# Side-chain replacements in a minibinder against NodS

A loop histidine, with a phenylalanine and an arginine close by, marks the binding site on nodulation protein S (NodS) from Burkholderiales. The binder is a 73-residue minibinder that lays two helices across this site.

Target sequence: MMASLAAAPSPDREGGGERYFDGIYAQDDDPYGLRTRWYERRKRDVLLAALPRPRFRRAFEPGCGAAELSDALAARCDMLMCSDFHPRAVETARARLAHHDHVQVAQRVIPQEWPQAERFDLIVLSEVGYFLSRIDVARVAHCCAATLAADGVLVACDWRPDFEGRCTSTAEVHRVLEGLGLYQVVRHEEDDFLLHVWQRDHRSVAQQEGVR

Starting binder: GERRRQLRAARRKYRRGRRAAKREYRRRLRRAERESRRIGSPEPVKEARHARGGAMYSLFFEWKQEVKRILSQ

Computed backbone of the complex, before any changes:
């Protein structure tokens, strides 16, 4: 089944990355979705391993979708706020997260309804930025900077291949976030996704933990 | 078998929705551009562009959930 993902995407080919993206969920030679579930699981595990601290006080994940990542993040947070603009996503997330007493799920349209009065030591932007216009990505970046705590960590993880209906390229989303001037702790780049972790603290993980 | 037929049907529904969303976005953007010039404000165009991303997000979310439902039968 594994379609060759090594073919370089053409930025000018209509539907190239979209055709691949569509194929992840509908491949006939993997009727139980085992390969797709492994791909998504692996990507979540990479994100979780990249976090520079074992535990966070208050985390925010806008665009949480069905909350599979939020569910995994809940074990790493004292408080987790999740949101999505889509009513069925909120319904699905609430059901998945119902057994966590420290997790809140709310319907929010970002950036317009960003929780400006809150302070977060972890903000996770996973698979949401490329659905925003370039202007709205810039606005989300400003919201992140305004609500990120002094010891805060910002994570972005996004699919790289193009697809029809994408509003902003993953490279542009990450470039805008890089422009916030935070210290980049992790850069993890694969053909299929880009993961960055930034923090306000300019010390490396080893320095923070006193290993050096 | 039946699972494969369901997956193909889900993909067709997604593709139809995507085409419809693209047509609606193009119409909405043209109207918004005319309105923005008429009133001298970029707000109608900004609103139209914001709606596109949301429509695509919703289509992907619904398709993904249907695929997962089918695969867990």
């Amino acid at each position: 089944m594994m379609a060759s993902l090594a073919a370089a995407p053409s930025p000018d080919r209509e539907g190239g990355g979209e055709r691949y993206f569509d194929g992840i969920y509908a491949q006939d030679d993997d009727p139980y979705g085992l390969r797709t579930r492994w791909y998504e699981r692996r990507k979540r595990d990479v994100l979780l391993a990249a976090l520079p601290r074992p535990r966070f006080r208050r985390a925010f994940e806008p665009g949480c979708g069905a909350a599979e990542l939020s569910d995994a993040l809940a074990a790493r947070c004292d408080m987790l706020m999740c949101s999505d603009f889509h009513p069925r996503a909120v319904e699905t997330a609430r059901a998945r997260l119902a057994h966590h007493d420290h997790v809140q799920v709310a319907q929010r349209v970002i950036p317009q309804e960003w929780p400006q009065a809150e302070r977060f030591d972890l903000i996770v932007l996973s698979e949401v930025g490329y659905f925003l216009s370039r202007i709205d990505v810039a606005r989300v970046a400003h919201c992140c900077a305004a609500t990120l705590a002094a010891d805060g960590v910002l994570v972005a993880c996004d699919w790289r291949p193009d697809f029809e209906g994408r509003c902003t390229s993953t490279a542009e989303v990450h470039r805008v976030l890089e422009g916030l001037g935070l210290y980049q702790v992790v850069r993890h780049e694969e053909d299929d996704f880009l993961l960055h972790v930034w923090q306000r603290d300019h010390r490396s993980v080893a320095q923070q933990e006193g290993v050096r | 078998g039946e699972r494969r037929r369901q997956l193909r049907a889900a993909r067709r529904k997604y593709r139809r929705g995507r085409r419809a969303a693209k047509r609606e976005y193009r119409r909405r953007l043209r109207r918004a551009e005319r309105e923005s010039r008429r009133i001298g404000s970029p707000e109608p165009v900004k609103e139209a562009r914001h709606a596109r991303g949301g429509a695509m997000y919703s289509l992907f979310f619904e398709w993904k959930q249907e695929v997962k439902r089918i695969l867990s039968q």

All structures here are predicted, and every statement about binding is computed from their interfaces rather than measured.

The histidine is target H86. On binder helix 2, S58 and F61 rest against it and E62 hydrogen-bonds to it. Binder Y57 hydrogen-bonds to target D84, while binder K64 and K68 pair with target glutamates. Helix 1 brings basic side chains to the loops around target D28 and E164. Each candidate carries replacements in the binder and is compared with the reference, the best design so far, which is initially the starting binder.

## Candidate 1: S58->H

S58->H is expected to reduce affinity sharply. The small serine sits against target H86, and with histidine in its place the binder has no reliable predicted placement. A ring may need more room than this spot offers. Serine stays.

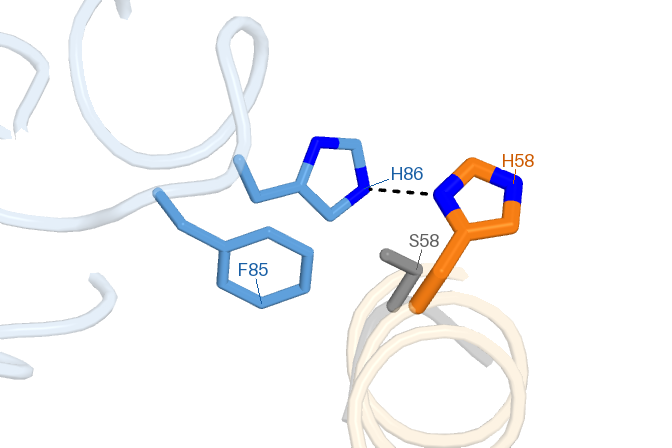
S58->H beside target F85 and H86, with the old side chain in gray, the new one in orange and target residues in blue. The close-ups each come from a single predicted structure, whose polar contacts are dashed; the text goes by what most predictions agree on, which may be fewer bonds.

## Candidate 2: F61->V

A large loss of affinity is expected from F61->V. The phenylalanine contacts target G65, A66, H86, R88 and A89, bridging two loops and a helix. Valine, though hydrophobic, is probably too short to span them, and no dependable complex emerges. The reference holds.

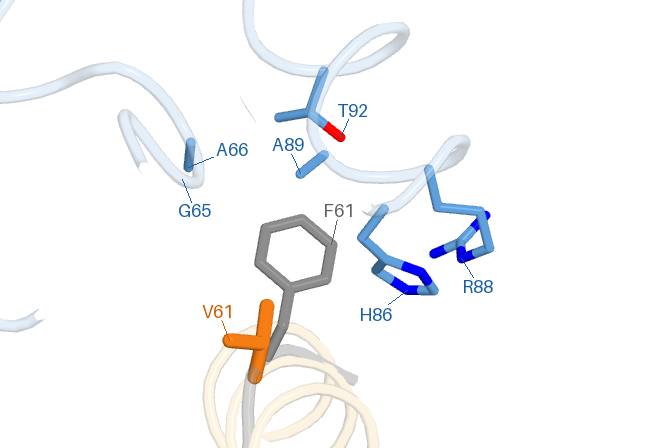
F61->V, laid onto the reference pose, with target G65, A66, H86, R88 and A89.

## Candidate 3: G53->F, F61->Y, V67->W, L71->I

Together, G53->F, F61->Y, V67->W and L71->I are expected to reduce affinity greatly. In the reference, binder G53 grazes target F131 and C167, V67 meets target Y25, and L71 meets target Y32 and G33. Two new aromatic side chains and a hydroxyl at position 61 could crowd the interface, but the pose is uncertain and no single replacement can be blamed. None is kept.

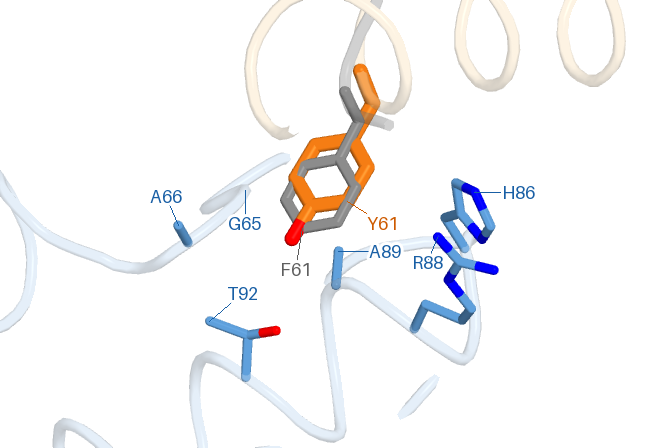
F61->Y among target G65, A66, H86, R88 and A89.

## Candidate 4: R15->V

R15->V is expected to leave affinity about unchanged. This helix 1 arginine only brushes target D22, and valine makes no consistent contact, so the position seems to contribute little. The reference retains R15.

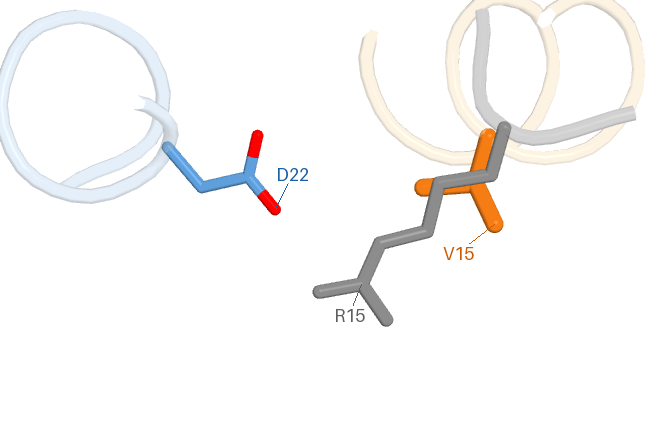
R15->V near target D22.

## Candidate 5: F61->D

With F61->D, expected affinity falls steeply. The ring that covers target G65, A66 and A89 gives way to a short carboxylate, and the binder finds no trustworthy pose. Burying a charge is costly, and nearby target R88 apparently does not compensate. Phenylalanine stays.

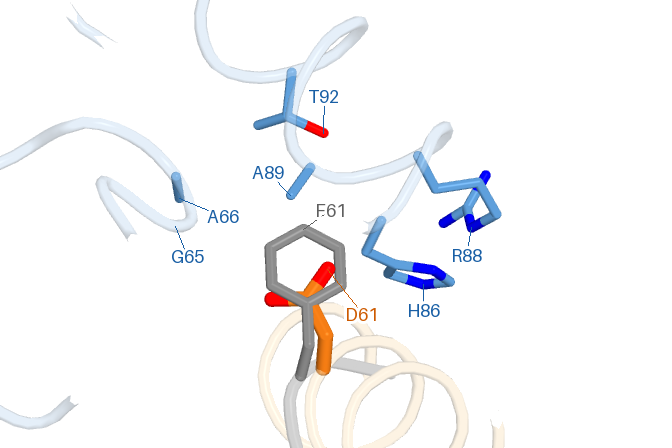
F61->D, superimposed on the reference pose, with target G65, A66, H86, R88 and A89.

## Candidate 6: R3->P, F61->M, K64->R, L71->S

The set R3->P, F61->M, K64->R and L71->S is expected to reduce affinity severely. Binder R3 and L71 both lie against target Y32 in the reference, and K64 forms a salt bridge with target E40. Arginine preserves that charge, but methionine lacks the ring of F61 and serine gives up leucine's nonpolar surface. The new contacts are uncertain and the effects inseparable. The set is dropped.

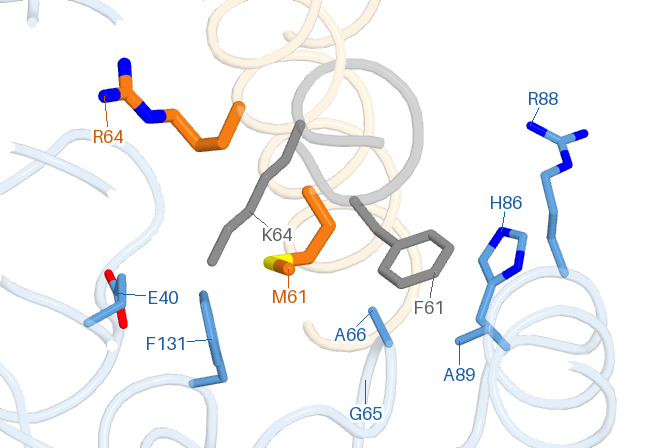
F61->M and K64->R with target E40, A66, H86, R88 and F131.

## Candidate 7: S58->Y

S58->Y is expected to reduce affinity by a wide margin. Serine's contact with target H86 is traded for a complex that cannot be placed with confidence. As with histidine, the likely reason is too little space for a ring. The reference is unchanged.

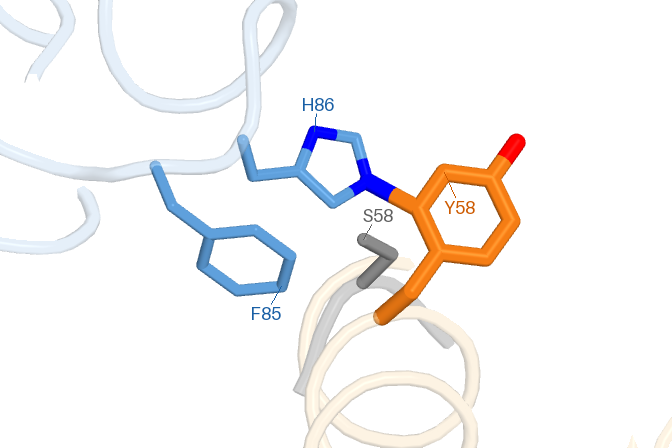
S58->Y next to target F85 and H86.

## Candidate 8: F61->W

Reduced affinity is expected for F61->W. Tryptophan keeps the contacts with target H86, R88 and A89 but loses G65 and A66, suggesting that the larger ring fits the recess less well. Binder L7 gains contact with target Q27, and binder R52 hydrogen-bonds to the backbone of target R166, without making up the difference. F61 remains.

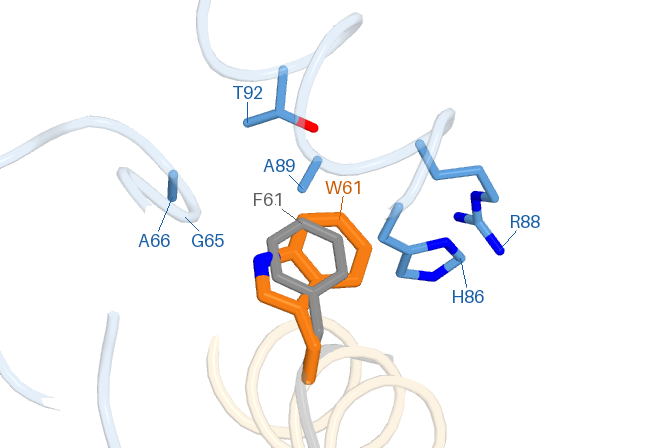
F61->W with target G65, A66, H86, R88 and A89.

## Candidate 9: L71->Y

No appreciable change in affinity is expected from L71->Y. Tyrosine keeps leucine's contacts with target Y32 and G33 and adds P31, while binder K46 settles against target I135. The end of helix 2 seems to accommodate a ring without benefiting from it, so leucine is retained.

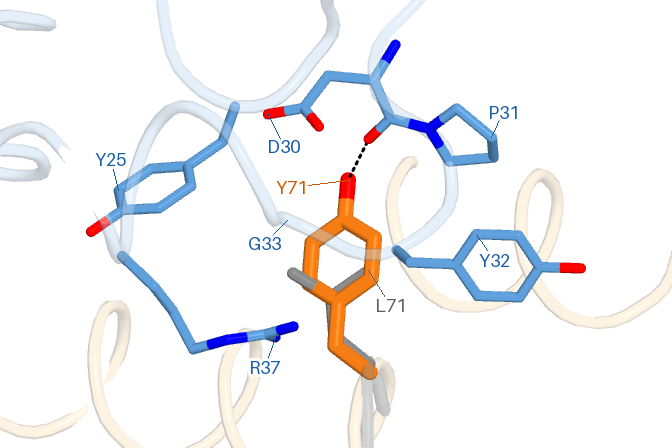
L71->Y by target P31, Y32 and G33.

## Candidate 10: G53->L, M56->Y, Y57->T, F61->S

Combining G53->L, M56->Y, Y57->T and F61->S is expected to reduce affinity greatly. In the reference, binder M56 lies on target F131 and G165, and Y57 contacts target F85 and F131 while hydrogen-bonding to D84. Threonine and serine probably cannot reach as far as the rings they replace, though an unresolved pose and simultaneous changes leave the cause open. The reference stands.

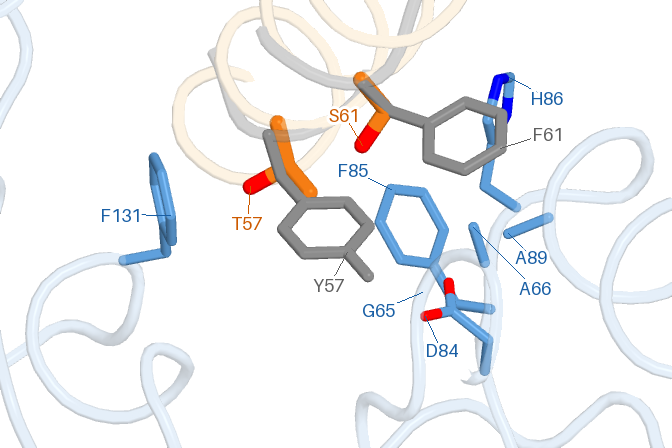
Y57->T and F61->S, laid onto the reference pose, with target D84, F85, H86 and F131.

## Candidate 11: R11->H, M56->H, Y57->N, L71->W

Expected affinity drops heavily with R11->H, M56->H, Y57->N and L71->W. Binder R11 only skims target D22 and A26, and position 71 has already tolerated one aromatic. The more polar side chains at 56 and 57, which face target F131 in the reference, are therefore plausible but unproven causes. No reliable pose results even with F61 intact, and nothing carries forward.

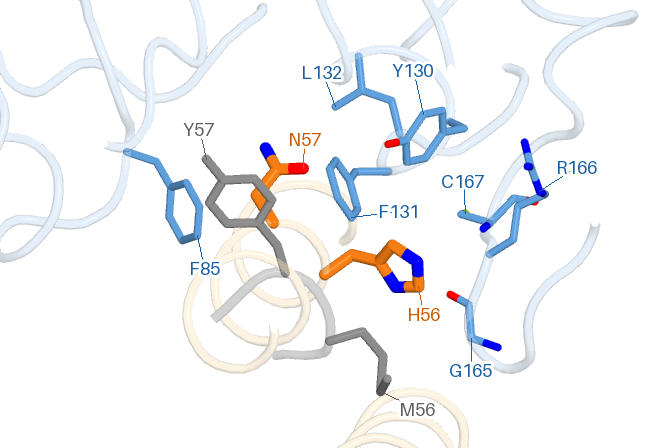
Y57->N and M56->H with target F85, F131, G165 and C167.

## Candidate 12: Q65->M

Q65->M is expected to enhance affinity. Glutamine and methionine both make only glancing contact with target A66 and T92, and elsewhere binder K46 gains contact with target I135. That gain also appears in candidate 9, so the contacts do not clearly explain the result. This candidate becomes the reference.

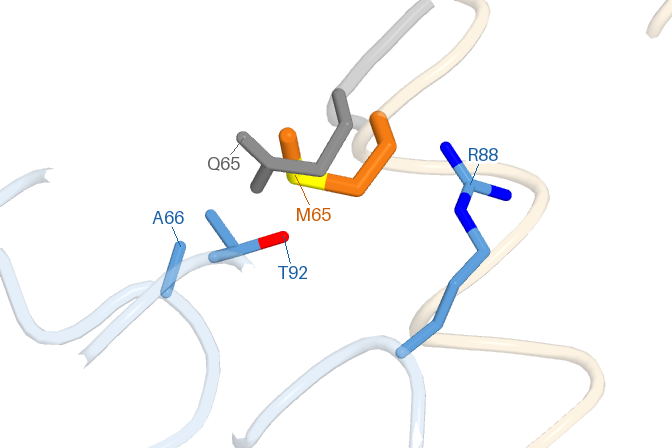
Q65->M near target A66, R88 and T92.

## Candidate 13: R18->V

R18->V is expected to enhance affinity greatly. In the current reference, this helix 1 arginine lies against target E164 and forms a salt bridge with it. Valine keeps the packing without the charge, and binder M56 now also reaches target C167. A compact side chain may let the binder sit more snugly against this loop, and an exposed salt bridge is often worth little because water competes for both partners. V18 joins M65 in the reference.

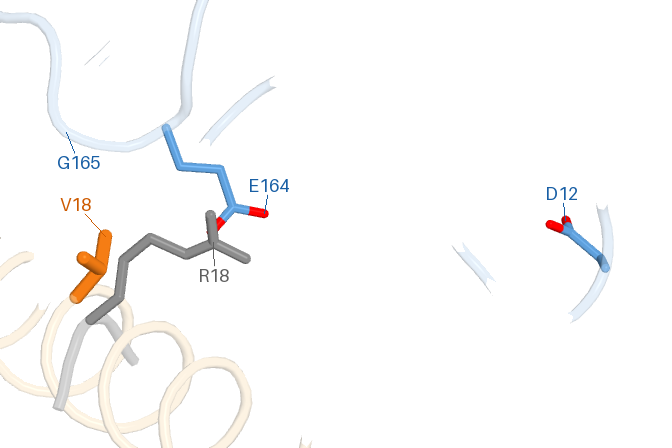
R18->V with target D12, E164 and G165.

## Candidate 14: R49->D, R52->K, G54->L, M65->Q

Enhanced affinity is expected from R49->D, R52->K, G54->L and M65->Q together. Binder position 49 stays at the fringe of target S133, and lysine at 52 preserves the contact with target C167. Leucine at 54 lies against target F85, which glycine scarcely reaches. Restoring Q65 gives up a contact that M65 by now makes with target R88, leaving light contact with target A66 and T92.

Leucine offers a plausible explanation, since it covers an aromatic surface and favors a helix more than glycine does, but no candidate isolates it. All four replacements enter the reference.

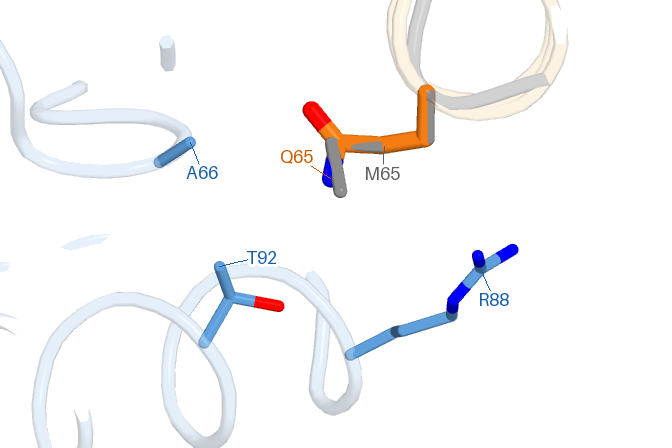
M65->Q, with the old binder laid onto the new pose, near target A66, R88 and T92.

## Candidate 15: F61->R

F61->R is expected to reduce affinity. Arginine still touches target G65 and H86 and adds a salt bridge to D84, but loses A66, R88 and A89. Binder Y57 also loses target F85, and binder R3 loses its hydrogen bond to the backbone of target P31. Binder K22 and E43 gain salt bridges to target E164 and R139 respectively, while binder K46 comes near the like charge of R139. The new ion pairs apparently do not repay the lost packing, and F61 is kept.

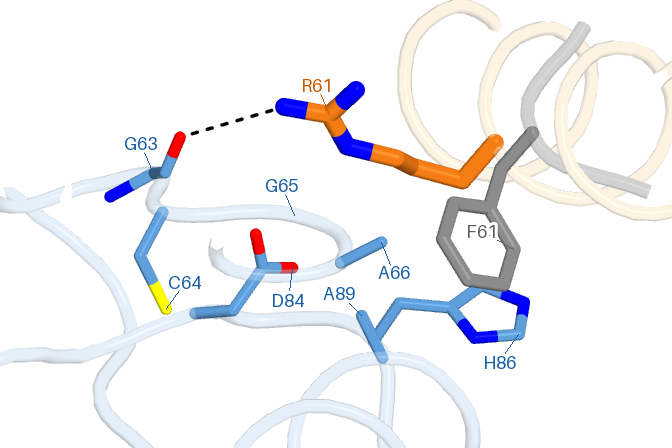
F61->R with target G65, A66, D84, H86 and A89.

## Candidate 16: L7->F, S58->N, K64->H, L71->T

As a group, L7->F, S58->N, K64->H and L71->T are expected to reduce affinity. The pose shifts: binder position 7 moves from target D28 to Y32, and N58 presses against target F85 and H86. Histidine at 64 loses the salt bridge to target E40 and meets target M2 and L5, while binder F60 and W63 pick up target A3 and A6. Binder T71 touches target D30 and G33, but both it and binder R3 lose target P31 and Y32. These losses may outweigh the new contacts, though no one replacement is isolated. The group is not kept.

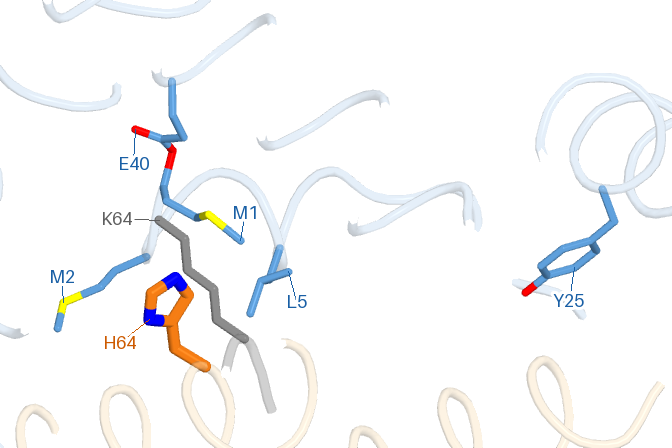
K64->H with target M2, L5, Y25 and E40.

## The resulting design

Candidate 14 is the best overall, with far higher expected affinity than the starting binder and a confidently predicted interface. It differs from the start by R18->V, R49->D, R52->K and G54->L.

Final binder: GERRRQLRAARRKYRRGVRAAKREYRRRLRRAERESRRIGSPEPVKEADHAKGLAMYSLFFEWKQEVKRILSQ

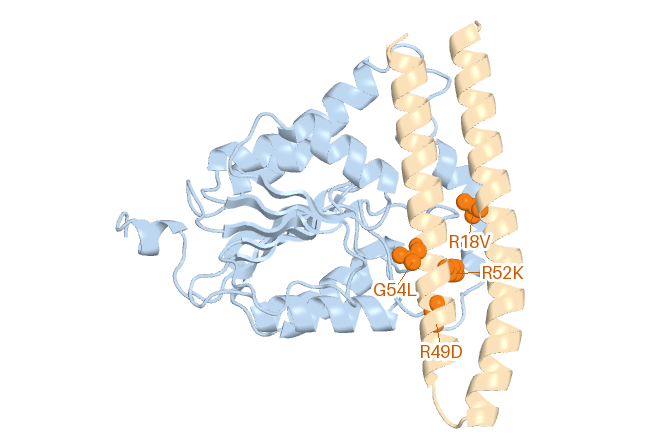
The whole final complex, with the target in pale blue, the binder in pale orange and the side chains that differ from the start as orange spheres.

## What NodS wants from a binder

The predictions favor a helix with a nonpolar, aromatic center. Phenylalanine is the preferred residue tried at binder position 61, where it spans target G65, A66, H86, R88 and A89, and a small serine suits position 58. Binder L54, M56, Y57 and F60 cover target F85 and F131, with Y57 hydrogen-bonding to target D84, although their individual contributions are untested. On helix 1, compact valine is favored over arginine at position 18, opposite target E164.

Around this center, the best model pairs binder E62 with target H86 and R88, binder K64 and K68 with target E40 and E68, and binder R11 with target D28. Binder R3 and L71 hold the loop at target P31 and Y32, where tyrosine serves about as well as leucine.

The predictions argue against rings at binder position 58, against short, charged or oversized side chains at 61, and against trading well-fitted packing for a salt bridge. More tentatively, they disfavor removing the ring of Y57 or the charge of K64, changes seen only in combination with others.